# A helical minibinder against a DeoR family regulator

The surface covered by this binder was a largely hydrophobic stretch of helices, bordered by arginines and proline-containing loops, on a DeoR family transcriptional regulator from *Phenylobacterium aquaticum*. The 77-residue minibinder laid its second helix across that surface, with its first and third helices adding contacts. All structures and binding effects here were computed rather than measured.

Target sequence: MIEYDESHQRAAIQLASDYLLRAVGAANRHLGGDLTRGAVIMGVIQANIRPTAPGGPEHFGPPCLRPVSGGALAAMLGIPAETVRRKVKTLIEEGYLVRVHGGLTVPAEVLARPEISRLVRANYVNLRRLFRQLQRVGVDLGATSLRPEAALET

Starting binder sequence: MTEFEALLEIFENSPSPGERIFAGTLLLQIIAVGELALLASSKDPDDPDYREIARDLRELRDSIFDAVDELFEEIDQ

The predicted pose of the binder on its target:
Amino acid sequence: MIEYDESHQRAAIQLASDYLLRAVGAANRHLGGDLTRGAVIMGVIQANIRPTAPGGPEHFGPPCLRPVSGGALAAMLGIPAETVRRKVKTLIEEGYLVRVHGGLTVPAEVLARPEISRLVRANYVNLRRLFRQLQRVGVDLGATSLRPEAALET
Amino acid sequence: MTEFEALLEIFENSPSPGERIFAGTLLLQIIAVGELALLASSKDPDDPDYREIARDLRELRDSIFDAVDELFEEIDQ
Repeated sequence: MIEYDESHQRAAIQLASDYLLRAVGAANRHLGGDLTRGAVIMGVIQANIRPTAPGGPEHFGPPCLRPVSGGALAAMLGIPAETVRRKVKTLIEEGYLVRVHGGLTVPAEVLARPEISRLVRANYVNLRRLFRQLQRVGVDLGATSLRPEAALET
Repeated sequence: MTEFEALLEIFENSPSPGERIFAGTLLLQIIAVGELALLASSKDPDDPDYREIARDLRELRDSIFDAVDELFEEIDQ
């Protein structure tokens, strides 16, 4: 059973917040200041790859493309539907998105495009940094660990 | 099949290096959430239920880092 403590919670929030802020910085650097365009691309990718049902168990074989509607995307991102529609039109013209039965998908080759590849690489670097920070405070998944407050007192 | 297992399938078997890299980063995020949860808790690190799962996830984390590093090197060629 996981028990929560305020000092440990503060340390976890600090590390998670550092990762989040670095992810925002990577988005600014690699999306050219058009965060709405980036949010739409990443939102479609996220919806295509992961299961959407809470508590949904499982399934299945090769990646199942799960098309997402423009309306669902707008609701997920908190962006006006008309704004999403305009960005989607442009992104389809640029080859970042494809409309299929059931909604929008991102073709696999788009993940290799320089803009997207640089963003994914930057996020990977930020993840590696987060794991190093966790290791420094003594969290290494079942290894002998220091309590966060003791480790932070270096 | 859980969401975690679906991502692992993509990571291991997708013909697209980009999909494999992206699935790998999502797997790493899930593992990082587990480590953040351990940090946020006062839980005894010797709990048998956590120890075995944590060892498996640590091994997976390290193998994902190695594989993603190799995939990026292949793309950079």

Each candidate was made from, and compared with, the best design so far, called the reference.

## 1. L26→M

The sequence containing L26→M was predicted to bind more tightly and became the reference. On helix 2, both leucine and methionine only grazed target Q46 and I49, while binder T25 lost its packing against target Y124. The contacts did not explain the gain.

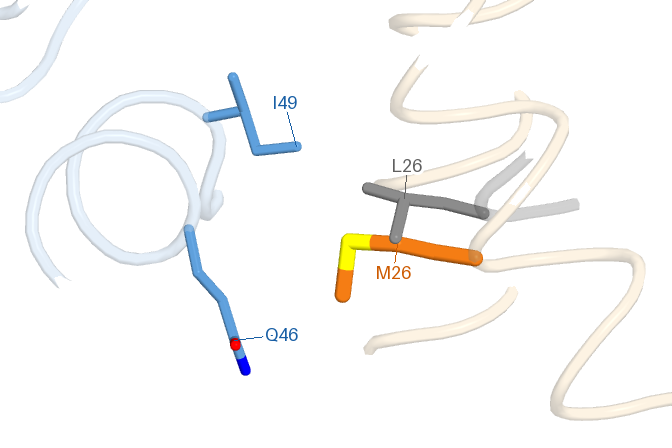
L26→M beside target Q46 and I49, with the old side chain gray, the new one orange and target residues blue. Each close-up shows one of several predicted models, with close polar atoms joined by dashes; the text goes by what most predictions agree on, which may be fewer bonds.

## 2. L39→W

The L39→W variant was a far weaker predicted binder than the reference. Leucine on helix 2 had rested against target H8; tryptophan also reached target A11, A12, V137 and V139. Despite the wider contact, the indole may have been too bulky to sit comfortably there.

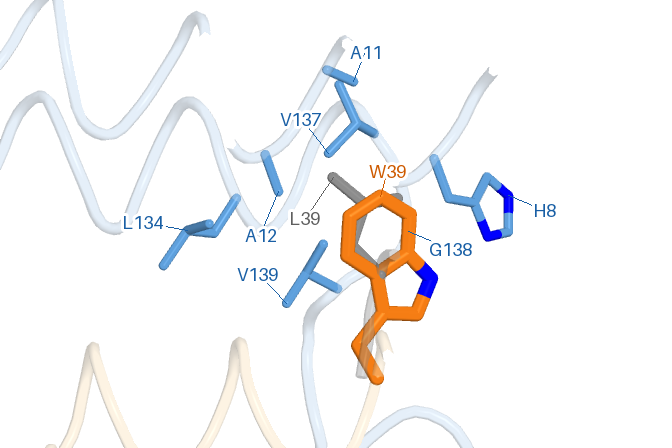
L39→W among target H8, A11, A12, V137 and V139.

## 3. P45→A

With P45→A, the modelled binder ended up binding about as well as before. The loop proline had no lasting target contact and alanine merely brushed target G142, suggesting a peripheral position. Proline stayed.

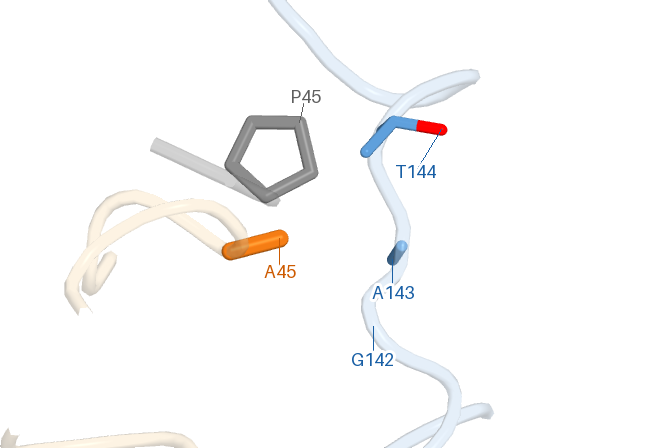
P45→A with target G142, A143 and T144.

## 4. R61→E

The computed interaction was essentially unaffected by R61→E, which was not kept. Both side chains leaned from helix 3 onto target F131, so their aliphatic stems may have mattered more than their charge.

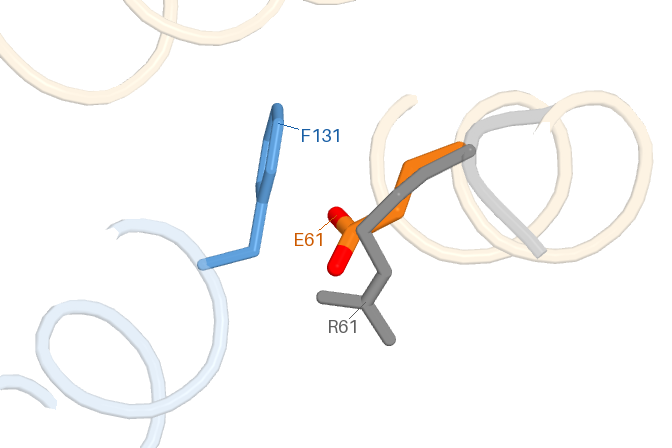
R61→E beside target F131.

## 5. N13→D

Under N13→D, predicted binding was neither favoured nor disfavoured. Neither residue at this helix 1 position engaged the target steadily, presumably leaving the new charge without a partner. The reference stood.

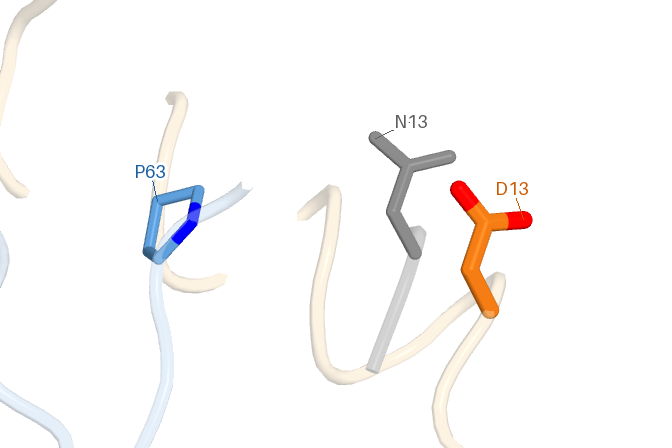
N13→D with target P63.

## 6. I75→V

The sequence containing I75→V bound with about the same predicted tightness and was set aside. Shortening this helix 3 side chain probably cost little because neither version held a target contact.

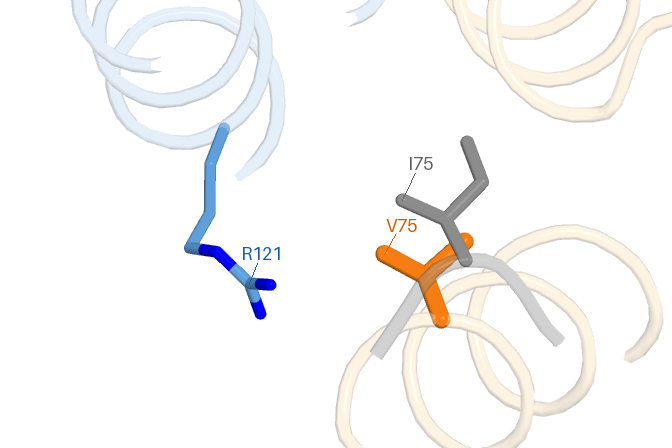
I75→V with target R121.

## 7. M1→W, S14→M and M26→L

The variant combining M1→W, S14→M and M26→L was computed to be a far weaker binder. In the reference, the terminal M1 had skimmed target P51 and F60, loop residue S14 had no steady partner, and M26 had grazed target Q46 and I49. The variant could not be placed reliably, so its contacts were unknown and no single mutation could be blamed.

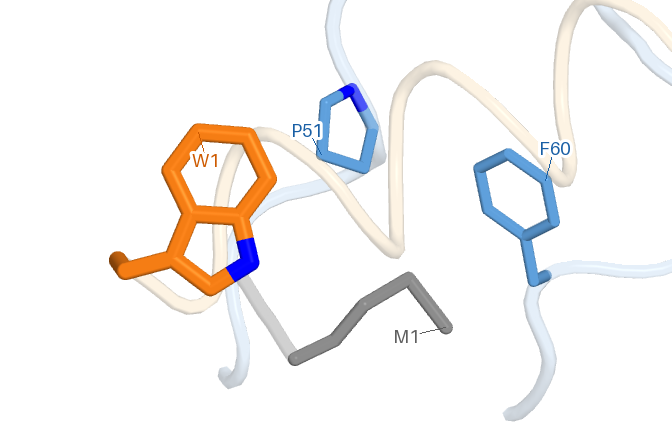
M1→W near target P51 and F60, with the variant laid onto the reference pose.

## 8. E9→F, S14→G and T25→L

As for E9→F, S14→G and T25→L, predicted binding ended up much as before. On helix 2, leucine packed against target V120, Y124 and L127, which threonine had only brushed. Binder position 9 lost a glancing contact with target P63, and position 14 remained unengaged. The fuller packing brought no net benefit in this combination, which was dropped.

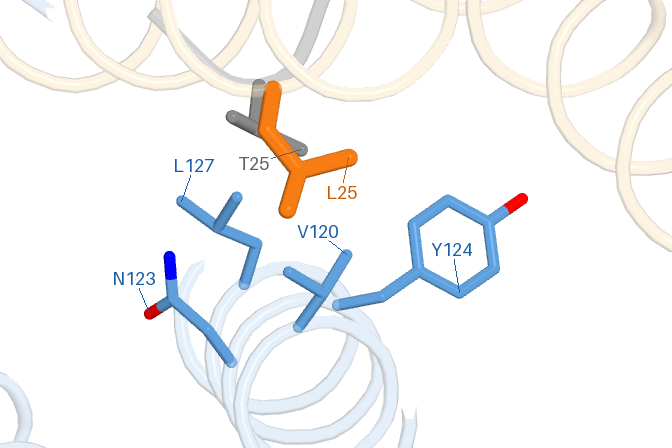
T25→L among target V120, N123, Y124 and L127.

## 9. G18→A, L36→K and L38→V

The modelled interaction suffered badly with G18→A, L36→K and L38→V, all on helix 2. The pose shifted, and alanine met target L111 and A112 where glycine had just grazed L111. Binder position 38 stayed out of contact. Lysine, like leucine, lay against target A12; placing a charge on that apolar patch was a plausible cause, though it was not tested alone.

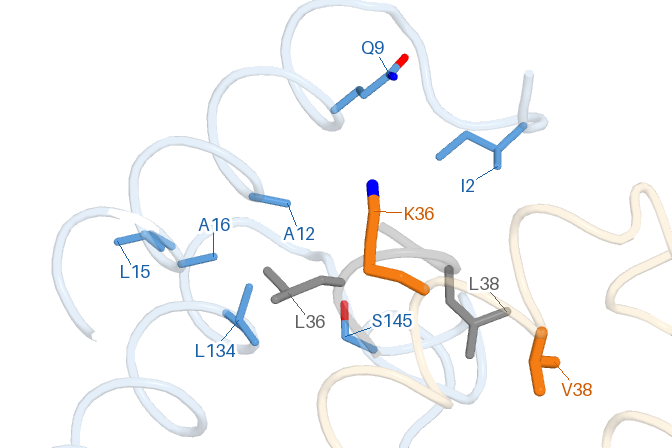
L36→K and L38→V with target Q9, A12, L15, A16 and L134.

## 10. E9→F, E35→Q and I75→V

Under E9→F, E35→Q and I75→V, expected binding hardly moved, and none was retained. Phenylalanine on helix 1 firmed up a light contact with target P63. Glutamine on helix 2 rested on target L141, whereas glutamate had skimmed target F131 and L134. Binder position 75 again had no steady partner.

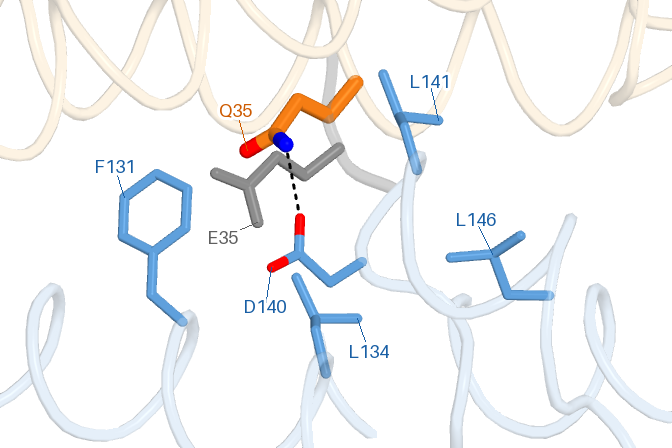
E35→Q with target F131, L134, D140 and L141.

## 11. F65→Y

The sequence containing F65→Y was predicted to bind far more loosely. Both rings packed from helix 3 against target Y124, R128 and F131, and the backbone hydrogen bond to Y124 survived. The contacts therefore left the loss unexplained, although burying a hydroxyl without a partner could have been costly.

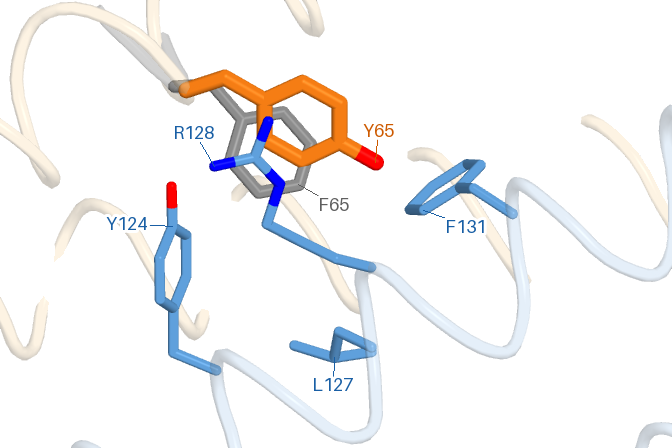
F65→Y among target Y124, L127, R128 and F131.

## 12. E3→A, E19→D and F72→Y

The variant with E3→A, E19→D and F72→Y was little different from the reference in computed binding and was not adopted. Alanine gave up a faint contact with target R50, and aspartate lay against target F60 instead of L111. Tyrosine preserved the helix 3 packing on target R121 and Y124, suggesting room for a hydroxyl here.

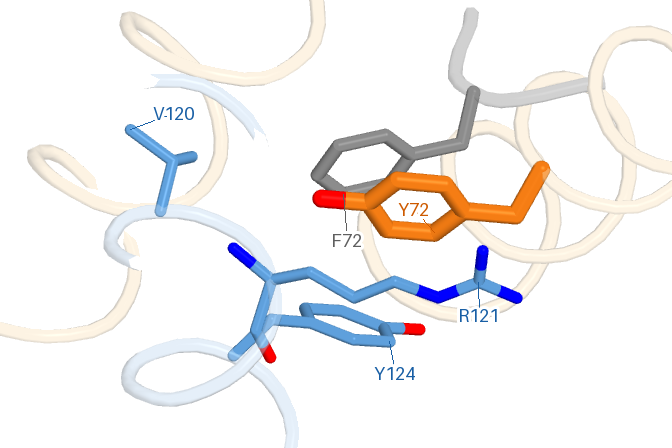
F72→Y beside target V120, R121 and Y124.

## 13. A54→S

With A54→S, the binder was expected to bind about as well as before. Serine on helix 3 just reached target L141, where alanine had no stable contact, apparently too light a touch to matter. Alanine stayed.

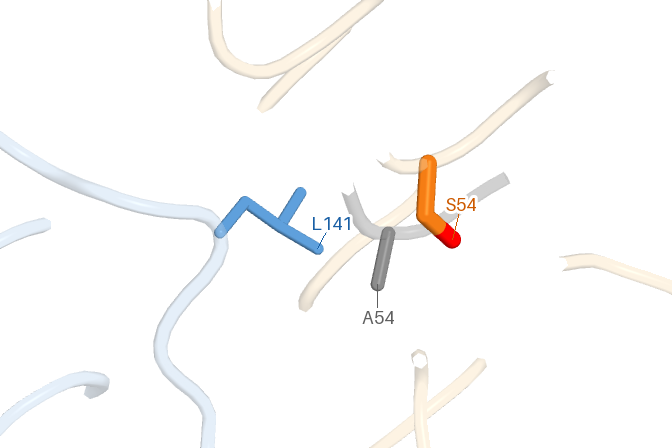
A54→S near target L141, with the old binder laid onto the new pose.

## 14. E35→D

The predicted interaction was largely unaffected by E35→D, so the reference stood. Glutamate had brushed target F131 and L134; aspartate packed against target D140 and L141 and hydrogen-bonded to the L141 backbone. Repulsion from D140 may have offset that bond.

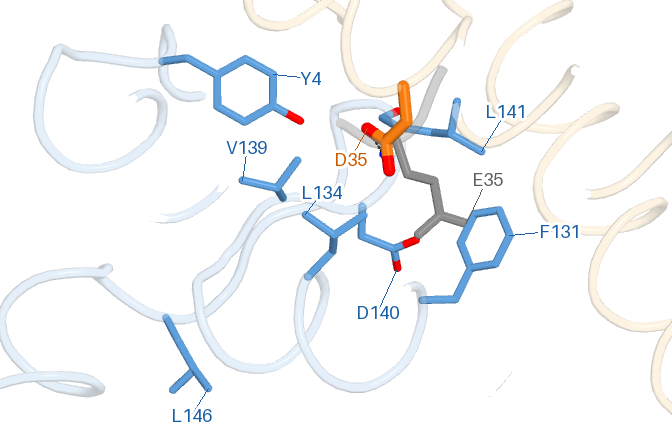
E35→D with target F131, L134, D140 and L141.

## 15. I10→W

Under I10→W, the modelled interaction was favoured, and this candidate became the reference. Isoleucine on helix 1 had touched target I49 and F60, while tryptophan kept only I49. Binder T25 regained target Y124, and binder F22 lost I49. The broad indole may have covered I49 better, but the contacts gave no clear explanation.

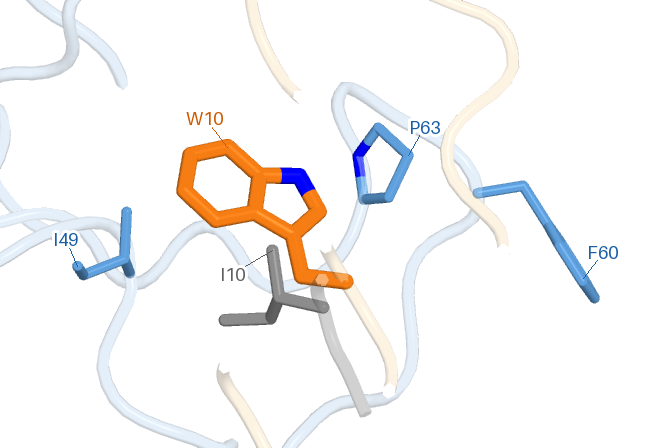
I10→W with target I49, F60 and P63.

## 16. L28→Y, L36→Q and F72→V

The sequence containing L28→Y, L36→Q and F72→V was computed to bind far more loosely. Binder L28 had packed against target Y124 and F131, binder L36 against target A12, A16 and L134, and binder F72 against target R121 and Y124. No trustworthy pose emerged. Disturbing these hydrophobic contacts together probably undermined the interface, but their shares could not be separated.

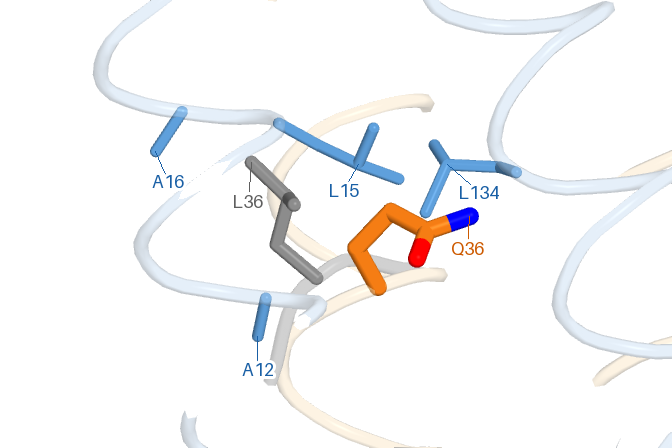
L36→Q near target A12, L15, A16 and L134, with the variant laid onto the reference pose.

## 17. E35→M

The E35→M variant roughly matched the reference in predicted binding and did not replace it. Methionine extended the contact from target F131 to L134 and V139. Meanwhile, binder W10 lost target I49 and binder E19 lost target A108 and L111, possibly cancelling any benefit.

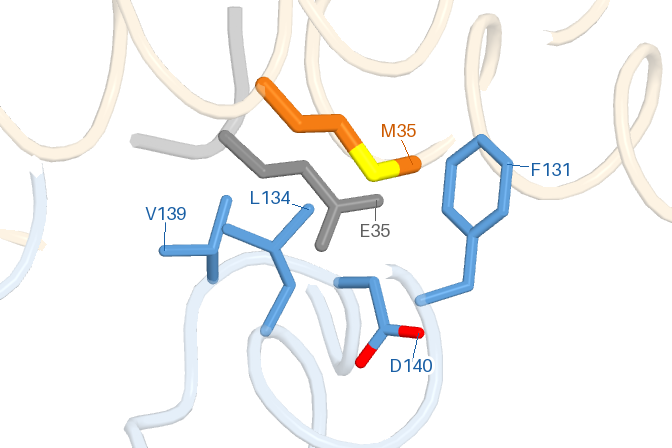
E35→M among target F131, L134, V139 and D140.

## 18. E19→M, A32→G and E35→M

With E19→M, A32→G and E35→M, all on helix 2, the modelled binder ended up binding better and became the reference. Binder M19 kept target L111 but not A108, glycine loosened the contact with target F131, and binder M35 again covered target F131, L134 and V139. Binder W10 also gained target C64 and L65. Since E35→M alone had been neutral, the gain apparently needed at least one of its companions.

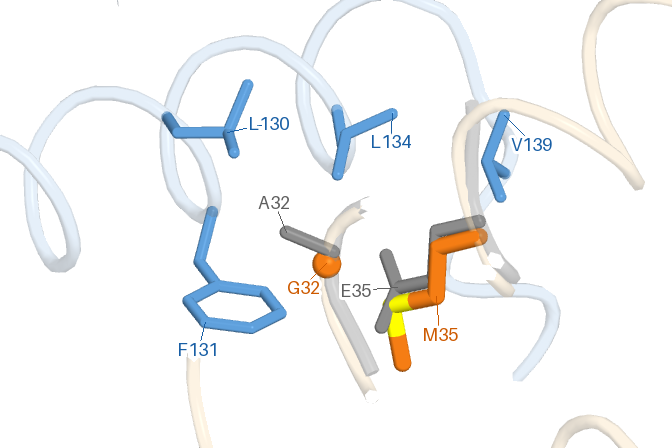
E35→M and A32→G with target L130, F131, L134 and V139.

## 19. F22→T

The computed interaction suffered with F22→T. Phenylalanine on helix 2 had nestled against target M42, I45 and I49, whereas threonine only skimmed target I45, L111 and V120. The small polar side chain probably left that hydrophobic patch poorly covered.

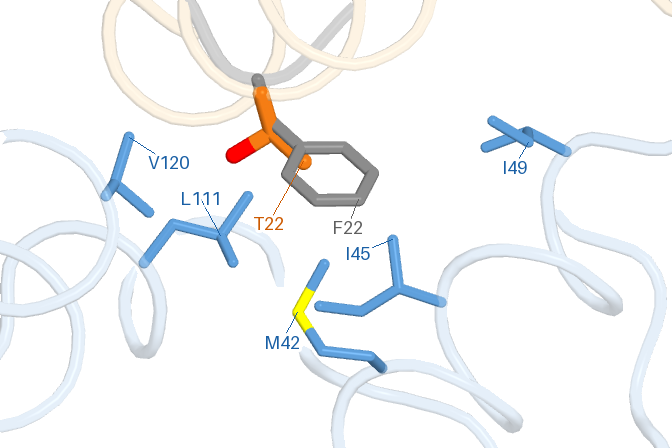
F22→T with target M42, I45, I49, L111 and V120.

## The resulting design

The best design was candidate 18, carrying I10→W, E19→M, L26→M, A32→G and E35→M. It had a confidently modelled interface and was predicted to bind far better than the start.

Final binder sequence: MTEFEALLEWFENSPSPGMRIFAGTMLLQIIGVGMLALLASSKDPDDPDYREIARDLRELRDSIFDAVDELFEEIDQ

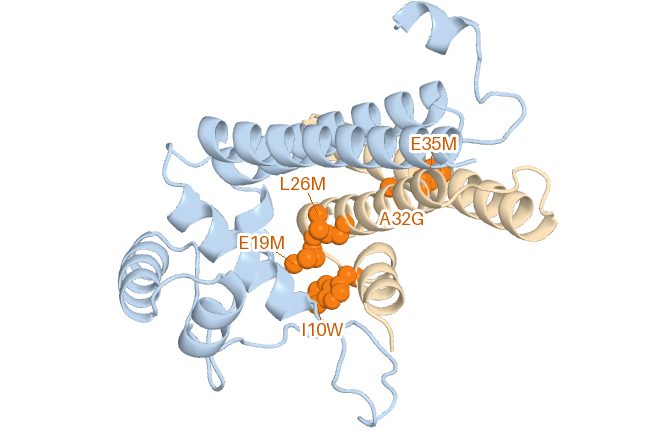
The final complex, with the target pale blue, the binder pale orange and side chains that differ from the start as orange spheres.

## What this target wanted

The predictions favoured a hydrophobic face on helix 2: binder F22 on target M42, I45 and I49, binder L28 on target Y124 and F131, and binder L36 and L39 around target A12. On helix 3, binder F65 and F72 flanked target Y124. Binder D69 and D76 formed salt bridges with target R128 and R121, respectively, though neither was varied.

In the binder, the predictions also favoured tryptophan at 10, methionine at 26, and M19, G32 and M35 as a set. Position 35 tolerated varied chemistry, and position 61 tolerated charge reversal. The substitutions to avoid were tryptophan at 39, tyrosine at 65 and threonine at 22. Polar residues at 36 were suspect too, although tried only in combinations. Side chains suited to each patch in size and polarity seemed to matter more for predicted binding than simply reaching more of the target.